Scientist: The target is an excinuclease ATPase subunit from Acidovorax, possibly just one domain of it: MRMKKTTTILALAVLAAASTTAAHAEKVLMLPLEEAVQLGLAQKKLDGSVKFYLSGAPTPEGGTAIGEETANRRTASGGKSKEEACHWVALSTLIALEEFAKKRGANAVVDLHSSFKGKVYKDPVNYECHAGNMLTGVTFKGTYVRFGQ

The starting minibinder is: DFEEILEAMLRNSGSPRAKEIFQELMEAYRAHGLREELVELVAAILREHGLSEDIIEEIEELFRDVIEENQ

Predicted structure:
């Protein structure tokens, strides 16, 4: 067994089909949402018509609240770094929120925060990602708002 | 897509029977629907194929998430 920083934790090195006896700990990462947004804009998967405002971030005044929604997304994470998998699944979640917003006549999502399995994490910069060995996921909740109407 | 994620997870597990396991899980899903007893059946199937508990727990989590979304 190599003593690299990349090795899994607590594993018994058994050459079975799945040799990890790894701790039950998925990694919980707090990552900047802006990177997922920029990834989505660069990939043309977000079109910029819906603005995302994390809880505690400045928002425009005068918006009309339309409703709340939760978007829950998962991805298989084999073959990618945990951070990379997180940004892709966060983007998938933002795409879902963009679609919901457009369908509801909203142009923004405010008070956006993480709510993985109902546990709230609010931060003005970061989202919470749960990165397991095979399954990575995020859950976002936010309020759909229309500004300028 | 739930089914695409499940298939990818099984392929990434390294099992040479990933396709067979996927079909067996989809048969269980079709027979029992998205109910809590499906999670126990899924785990039993995976154990019979020799998957580790860590892999089984992650697949169980996927099924629980989908069940919760459909309630």
């Amino acid at each position: 067994m190599r003593m690299k920083k990349t090795t899994t934790i607590l594993a018994l090195a058994v050459l079975a089909a799945a040799s990890t006896t790894a701790a039950h700990a998925e990694k919980v990462l707090m990552l900047p949402l802006e990177e997922a947004v920029q990834l989505g804009l660069a990939q043309k998967k977000l079109d910029g018509s819906v603005k995302f405002y994390l809880s505690g971030a400045p928002t425009p005044e005068g918006g009309t609240a339309i409703g709340e929604e939760t978007a829950n997304r998962r991805t298989a994470s084999g073959g990618k770094s945990k951070e990379e998998a997180c940004h892709w699944v966060a983007l998938s979640t933002l795409i879902a929120l963009e679609e919901f917003a457009k369908k509801r006549g909203a142009n923004a999502v405010v008070d956006l925060h993480s709510s993985f399995k109902g546990k709230v994490y609010k931060d003005p910069v970061n989202y919470e990602c749960h990165a397991g060995n095979m399954l990575t996921g995020v859950t976002f909740k936010g309020t759909y708002v229309r500004f300028g109407q | 897509d739930f089914e695409e994620i499940l298939e990818a997870m099984l392929r990434n597990s390294g099992s040479p029977r990933a396709k067979e396991i996927f079909q067996e899980l989809m048969e269980a899903y079709r027979a029992h629907g998205l109910r809590e007893e499906l999670v126990e059946l899924v785990a039993a199937i995976l154990r019979e194929h020799g998957l580790s508990e860590d892999i089984i727990e992650e697949i169980e989590e996927l099924f629980r998430d989908v069940i919760e979304e459909n309630q």

Colleague: All structures here are computed, and every effect on binding is inferred from those models rather than measured.

Scientist: The first step mutates the binder with M9I in helix 1, plus D54G and E61D in helix 4. What do the old residues touch?

Colleague: That is unknown, because the starting design has no reliable placement on the target. Predicted affinity decreases, and the variant's placement is uncertain too. The start remains our reference, the best design so far.

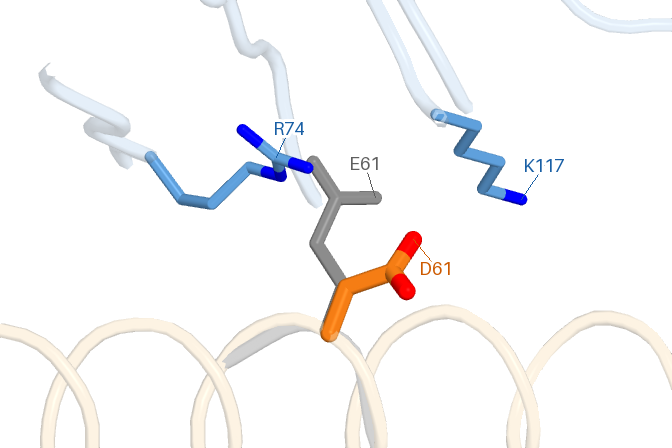
E61D near target R74 and K117, with the old binder overlaid on the new pose; in close-ups, old side chains are gray, new ones orange and target residues blue. These views use one predicted model apiece and draw its polar contacts as dashes; only those that persist from model to model count as bonds in the text.

Scientist: What about D54Q and E61Y, which remove two negative charges from helix 4?

Colleague: Neither acid has a known partner. The variant scores about level with the reference and still lacks a trustworthy pose, so the start stays.

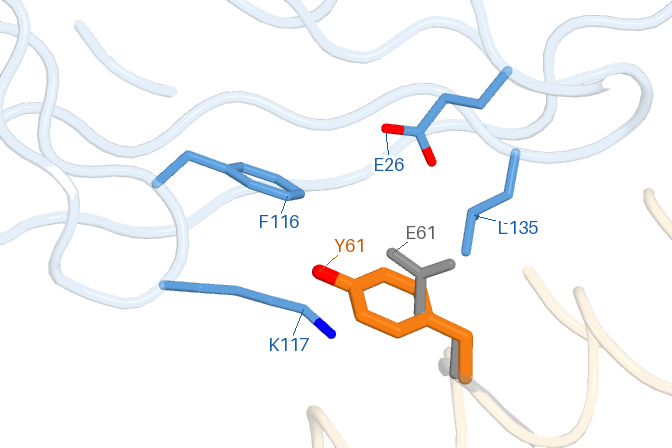
E61Y with target E26, F116, K117 and L135.

Scientist: Then I55R and E58Q, on the same helix?

Colleague: Their original contacts are also unknown. This is expected to be a weaker binder, and with no dependable pose, there are no contacts to explain why.

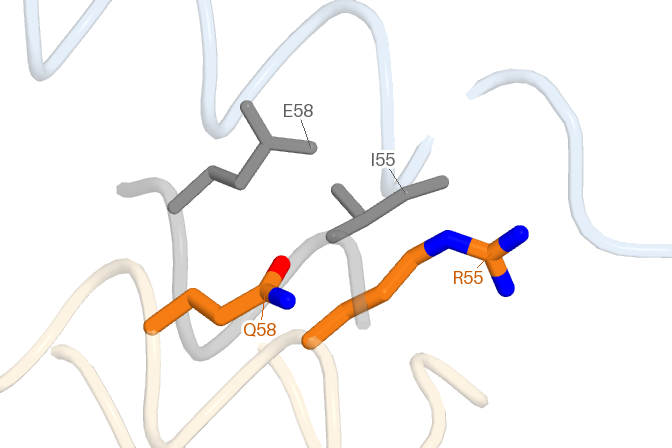
I55R and E58Q, with the old binder overlaid on the new pose and no target residue close enough to draw.

Scientist: Suppose two glutamates of helix 4 become neutral, through E61Q and E69Y.

Colleague: I can't assign partners to either glutamate. The pair scores below the reference, and where the binder sits remains unresolved.

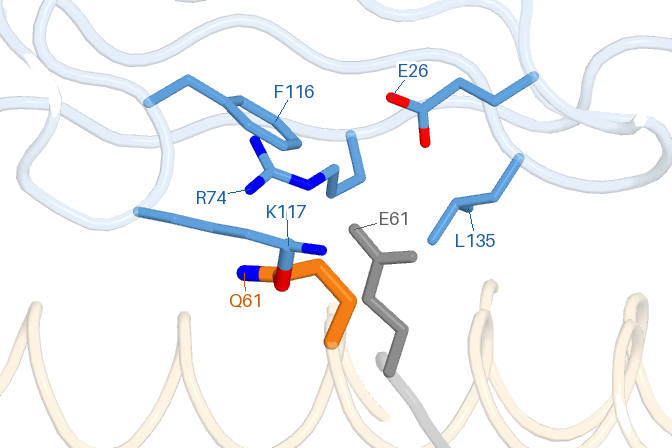
E61Q with target E26, R74, F116, K117 and L135.

Scientist: How does N12Y in helix 1 fare alongside E61A?

Colleague: From the same unplaced start, predicted affinity falls. One side chain grows and the other shrinks, but no convincing complex emerges to tell us which matters.

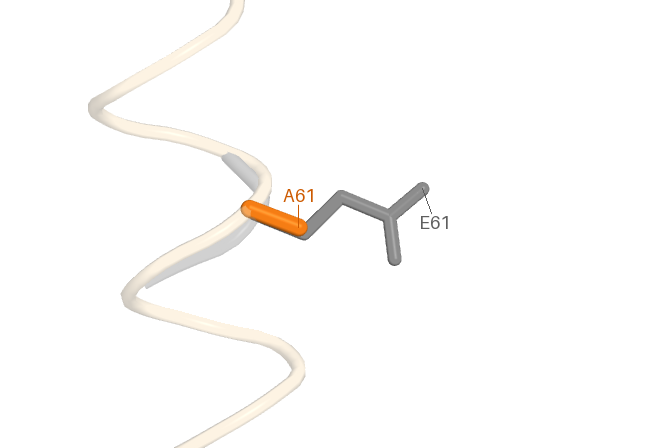
E61A, with the old binder overlaid on the new pose and no target residue within drawing range.

Scientist: D54V makes one acidic position hydrophobic, while E57D shortens another. What happens?

Colleague: The old contacts are undefined here too. Predicted affinity is essentially unchanged, the pose stays uncertain, and neither mutation is kept.

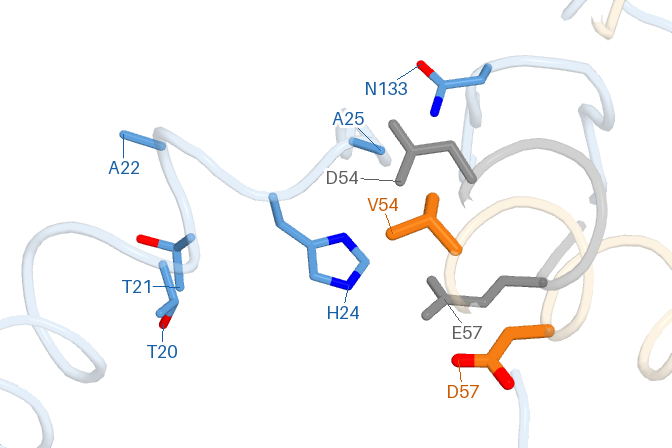
D54V and E57D with target T20, T21, A22, H24, A25 and N133.

Scientist: And more hydrophobic bulk on helix 4, with E58L and L62F?

Colleague: Neither original residue can be located against the target. The variant scores below the reference, and the added nonpolar surface finds no definite site.

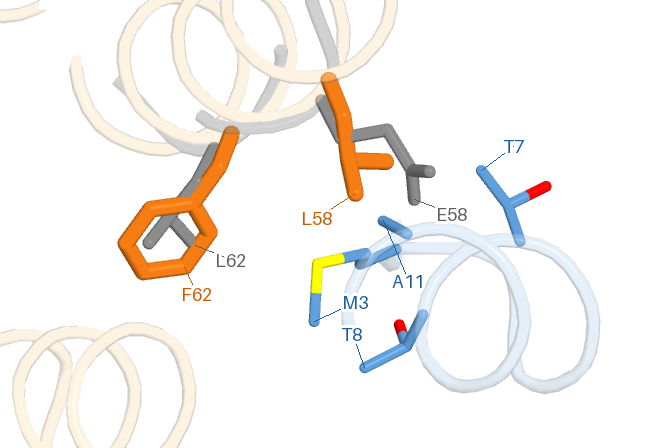
E58L and L62F near target M3, T7, T8 and A11, with the old binder overlaid on the new pose.

Scientist: Now E61K, L62F and D65W: a charge reversal and two aromatic rings.

Colleague: All three replace residues with unknown contacts. A weaker binder is expected, again without a credible pose, so I can't single out a cause.

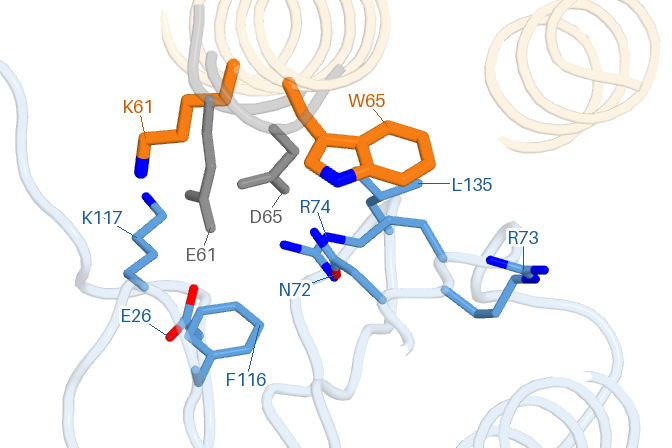
E61K and D65W with target E26, N72, R73, R74, F116, K117 and L135.

Scientist: What about L51F, in the loop before helix 4, with I55A in that helix?

Colleague: Neither old residue has an established contact. Predicted affinity increases greatly, the binder takes a defined position, and this becomes the reference. Yet F51 has no persistent target contact, and A55 only grazes target M134. Perhaps the pair changes how helix 4 packs, or the smaller alanine makes room for the target, but their effects can't be separated.

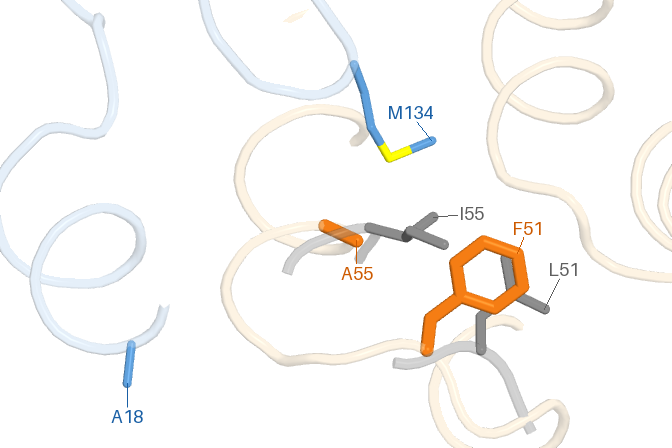
L51F and I55A with target A18 and M134.

Scientist: On that background, take A8N and N12T in helix 1. What do they replace?

Colleague: Binder A8 brushes target A76, and N12 hydrogen-bonds to the backbone of target S77. The variant scores far below the reference and loses its defined pose. Threonine may be too short to make that bond, and both new residues favor helices less than alanine does. Either mutation could be responsible.

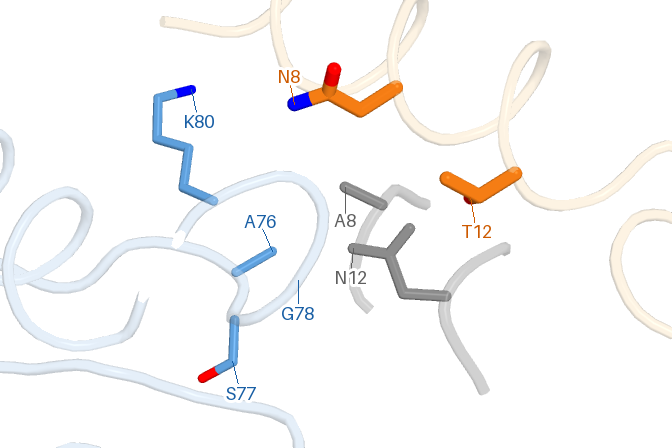
A8N and N12T with target A76, S77, G78 and K80, the variant overlaid on the earlier pose.

Scientist: Next come E27A in helix 2, V39L in helix 3 and D65W in helix 4.

Colleague: E27 and V39 make no lasting target contact, while D65 forms a salt bridge with target R74. This is expected to be a stronger binder, and all three mutations enter the reference. W65 lies against R74 and hydrogen-bonds to the backbone of target N72. An indole ring can cover an arginine while donating a hydrogen bond, which plausibly repays the lost salt bridge. A27 and L39 stay off the interface but could help indirectly. D65W was also in an earlier, unplaced variant that scored lower, so its context seems to matter.

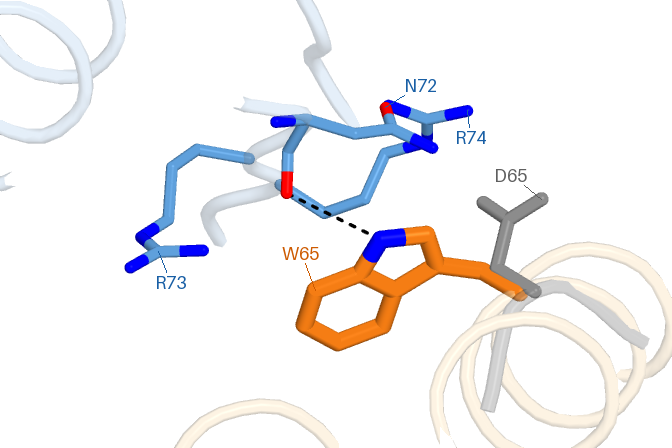
D65W with target N72, R73 and R74, the old binder overlaid on the new pose.

Scientist: How about A44D in helix 3 together with E69Y?

Colleague: A44 has no regular target partner, and E69 hydrogen-bonds to target N72. Predicted affinity drops sharply, and the placement becomes unreliable. Tyrosine may fit poorly beside N72, or aspartate may disturb helix 3. We keep the reference.

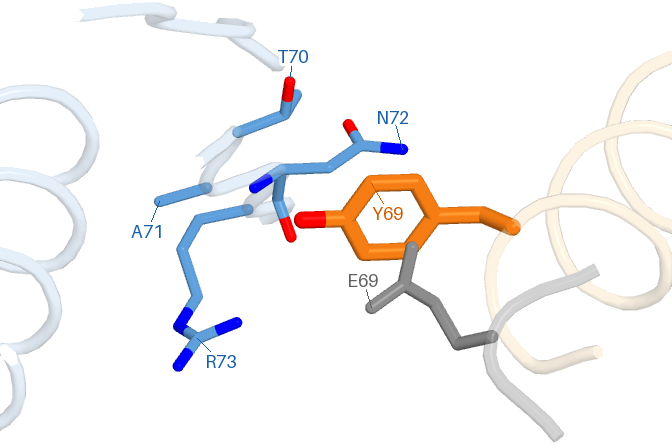
E69Y with target T70, A71, N72 and R73, the variant overlaid on the earlier pose.

Scientist: And L62I with E69A?

Colleague: Binder L62 rests against target L135, and E69 has that bond to N72. The result scores far below the reference. The binder shifts: I62 only skims target R74 and L135, A69 has no stable contact, and binder E57 loses its hydrogen bond to target H24. Isoleucine branches closer to the backbone than leucine, which may spoil the fit against L135, though the alanine could contribute too.

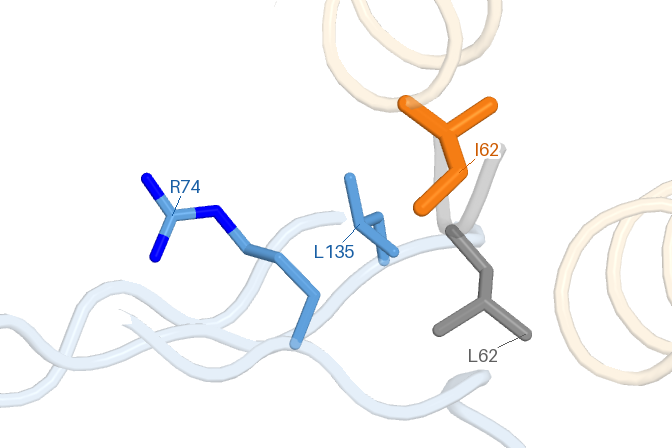
L62I with target R74 and L135.

Scientist: What if A8W comes with E61D?

Colleague: A8 lightly touches target A76, while E61 forms a salt bridge with target K117 and leans on L135. A much weaker binder is expected, with no dependable pose. Aspartate keeps the charge but may lack the reach for both contacts, and tryptophan may crowd A76.

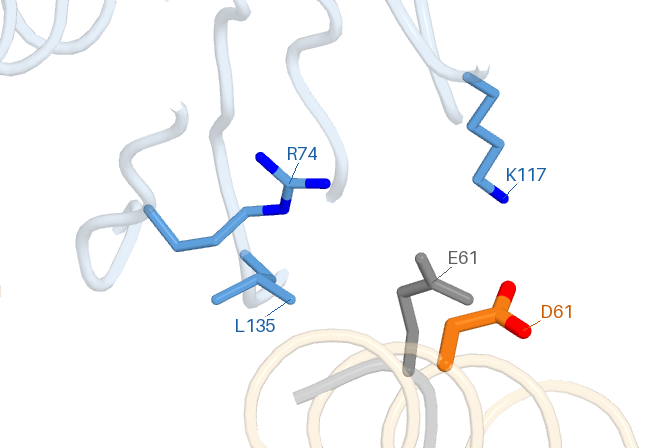
E61D with target R74, K117 and L135, the variant overlaid on the earlier pose.

Scientist: Then A55P and W65R, both in helix 4?

Colleague: A55 just reaches target M134, and W65 covers R74 while bonding to the N72 backbone. Predicted affinity decreases steeply, and the pose is no longer secure. Proline lacks a backbone NH and can distort a helix, while arginine would put a positive charge beside target R74. Both are plausible causes.

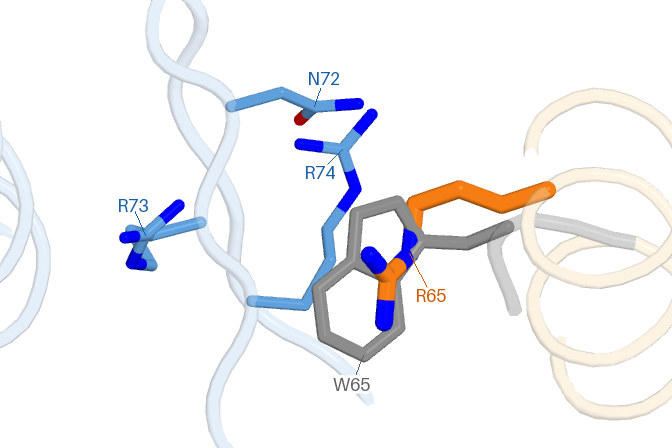
W65R with target N72, R73 and R74.

Scientist: What do E57V and E58I replace, and how do they fare?

Colleague: Binder E57 sits against target H24 and hydrogen-bonds to it. E58 nestles against target G132, N133 and M134, and hydrogen-bonds to the backbone of N133, M134 and L135. The variant scores far below the reference and cannot be placed reliably. A carboxylate suits a run of backbone NH groups, and isoleucine cannot accept their hydrogen bonds. That is a likely cause, although adjacent beta-branched residues may also strain the helix.

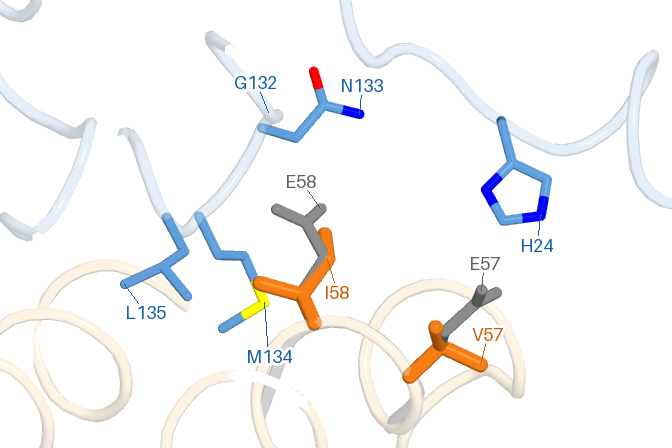
E57V and E58I with target H24, G132, N133, M134 and L135, the variant overlaid on the earlier pose.

Scientist: Now A8E with E57A, adding an acid to helix 1 and removing one from helix 4.

Colleague: Beforehand, A8 grazes target A76 and E57 bonds to H24. Predicted affinity increases, making this the new reference. A57 loses touch with the target, but E8 now packs against A76, as does binder I5. Closer seating of helix 1 may explain the gain, though neither mutation is tested alone. The bond to H24 appears dispensable here, which strengthens the suspicion about E58I in the previous step.

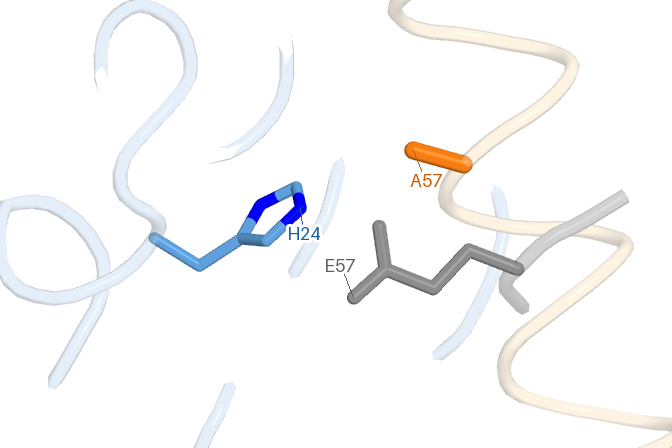
E57A with target H24.

Scientist: What about E4D in helix 1 with E69Q?

Colleague: E4 has no consistent target contact, and E69 hydrogen-bonds to target N72. The variant scores about the same as the reference, which stays. D4 remains off the interface and Q69 only brushes N72, so that hydrogen bond seems to contribute little.

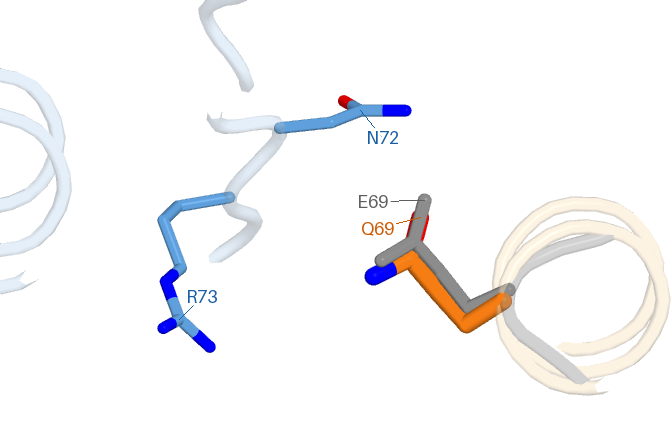
E69Q with target N72 and R73.

Scientist: And E69Q paired with K19A in helix 2?

Colleague: K19 has no lasting partner on the target, and E69 again starts bonded to N72. Predicted affinity holds steady, so neither mutation is adopted. A19 makes no regular contact, while Q69 does hydrogen-bond to N72 this time. Position 69 apparently needs no negative charge.

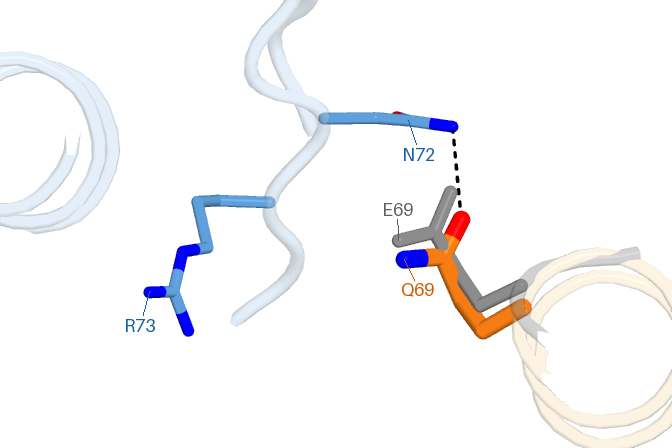
E69Q, from the variant with K19A, beside target N72 and R73.

Scientist: Which design comes out best overall?

Colleague: The one carrying A8E, E27A, V39L, L51F, I55A, E57A and D65W. It is expected to be a far stronger binder than the start, and its modelled interface is confident. Its sequence is: DFEEILEEMLRNSGSPRAKEIFQELMAAYRAHGLREELLELVAAILREHGFSEDAIAEIEELFRWVIEENQ

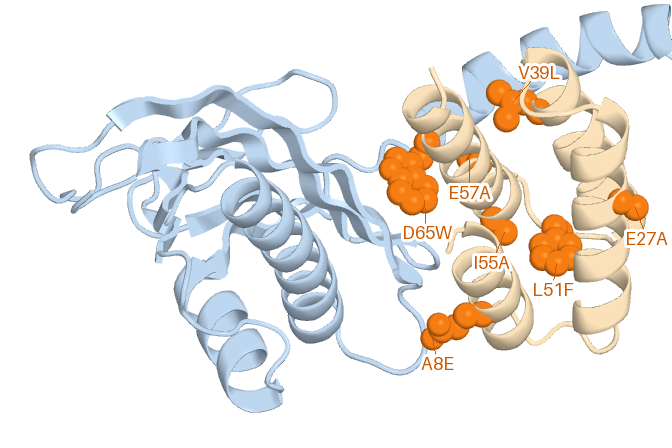
The whole final complex, with the target pale blue, the binder pale orange and side chains that differ from the start as orange spheres.

Scientist: So what does this target want from a binder?

Colleague: The predictions favor two helices laid against target strand residues N72 to A76 and L135, and the loop from G132 to M134. On binder helix 1, I5 packs against target R74, T75 and A76, E8 against A76, and M9 against A76, M134 and L135. On helix 4, I59 meets M134 and L62 meets L135, extending that largely hydrophobic patch.

Around it, the models favor glutamate at binder position 58, to bond with the backbone of target N133 to L135, and at 61, long enough to form salt bridges with R74 and K117. Tryptophan at 65 covers R73 and R74 and bonds to the N72 backbone. Position 69 accepts glutamate or glutamine, and 57 can be alanine. F51 and A55 are worth keeping together, since the defined pose arrives with them, although their contacts don't explain it.

The predictions argue against making 58 hydrophobic, shortening 61, putting isoleucine at 62, arginine at 65, proline at 55 or tryptophan at 8, and cutting 69 back to alanine or making it aromatic. Each of those comes paired with another mutation, so they are cautions drawn from combinations, and whether any of these designs really binds is unknown.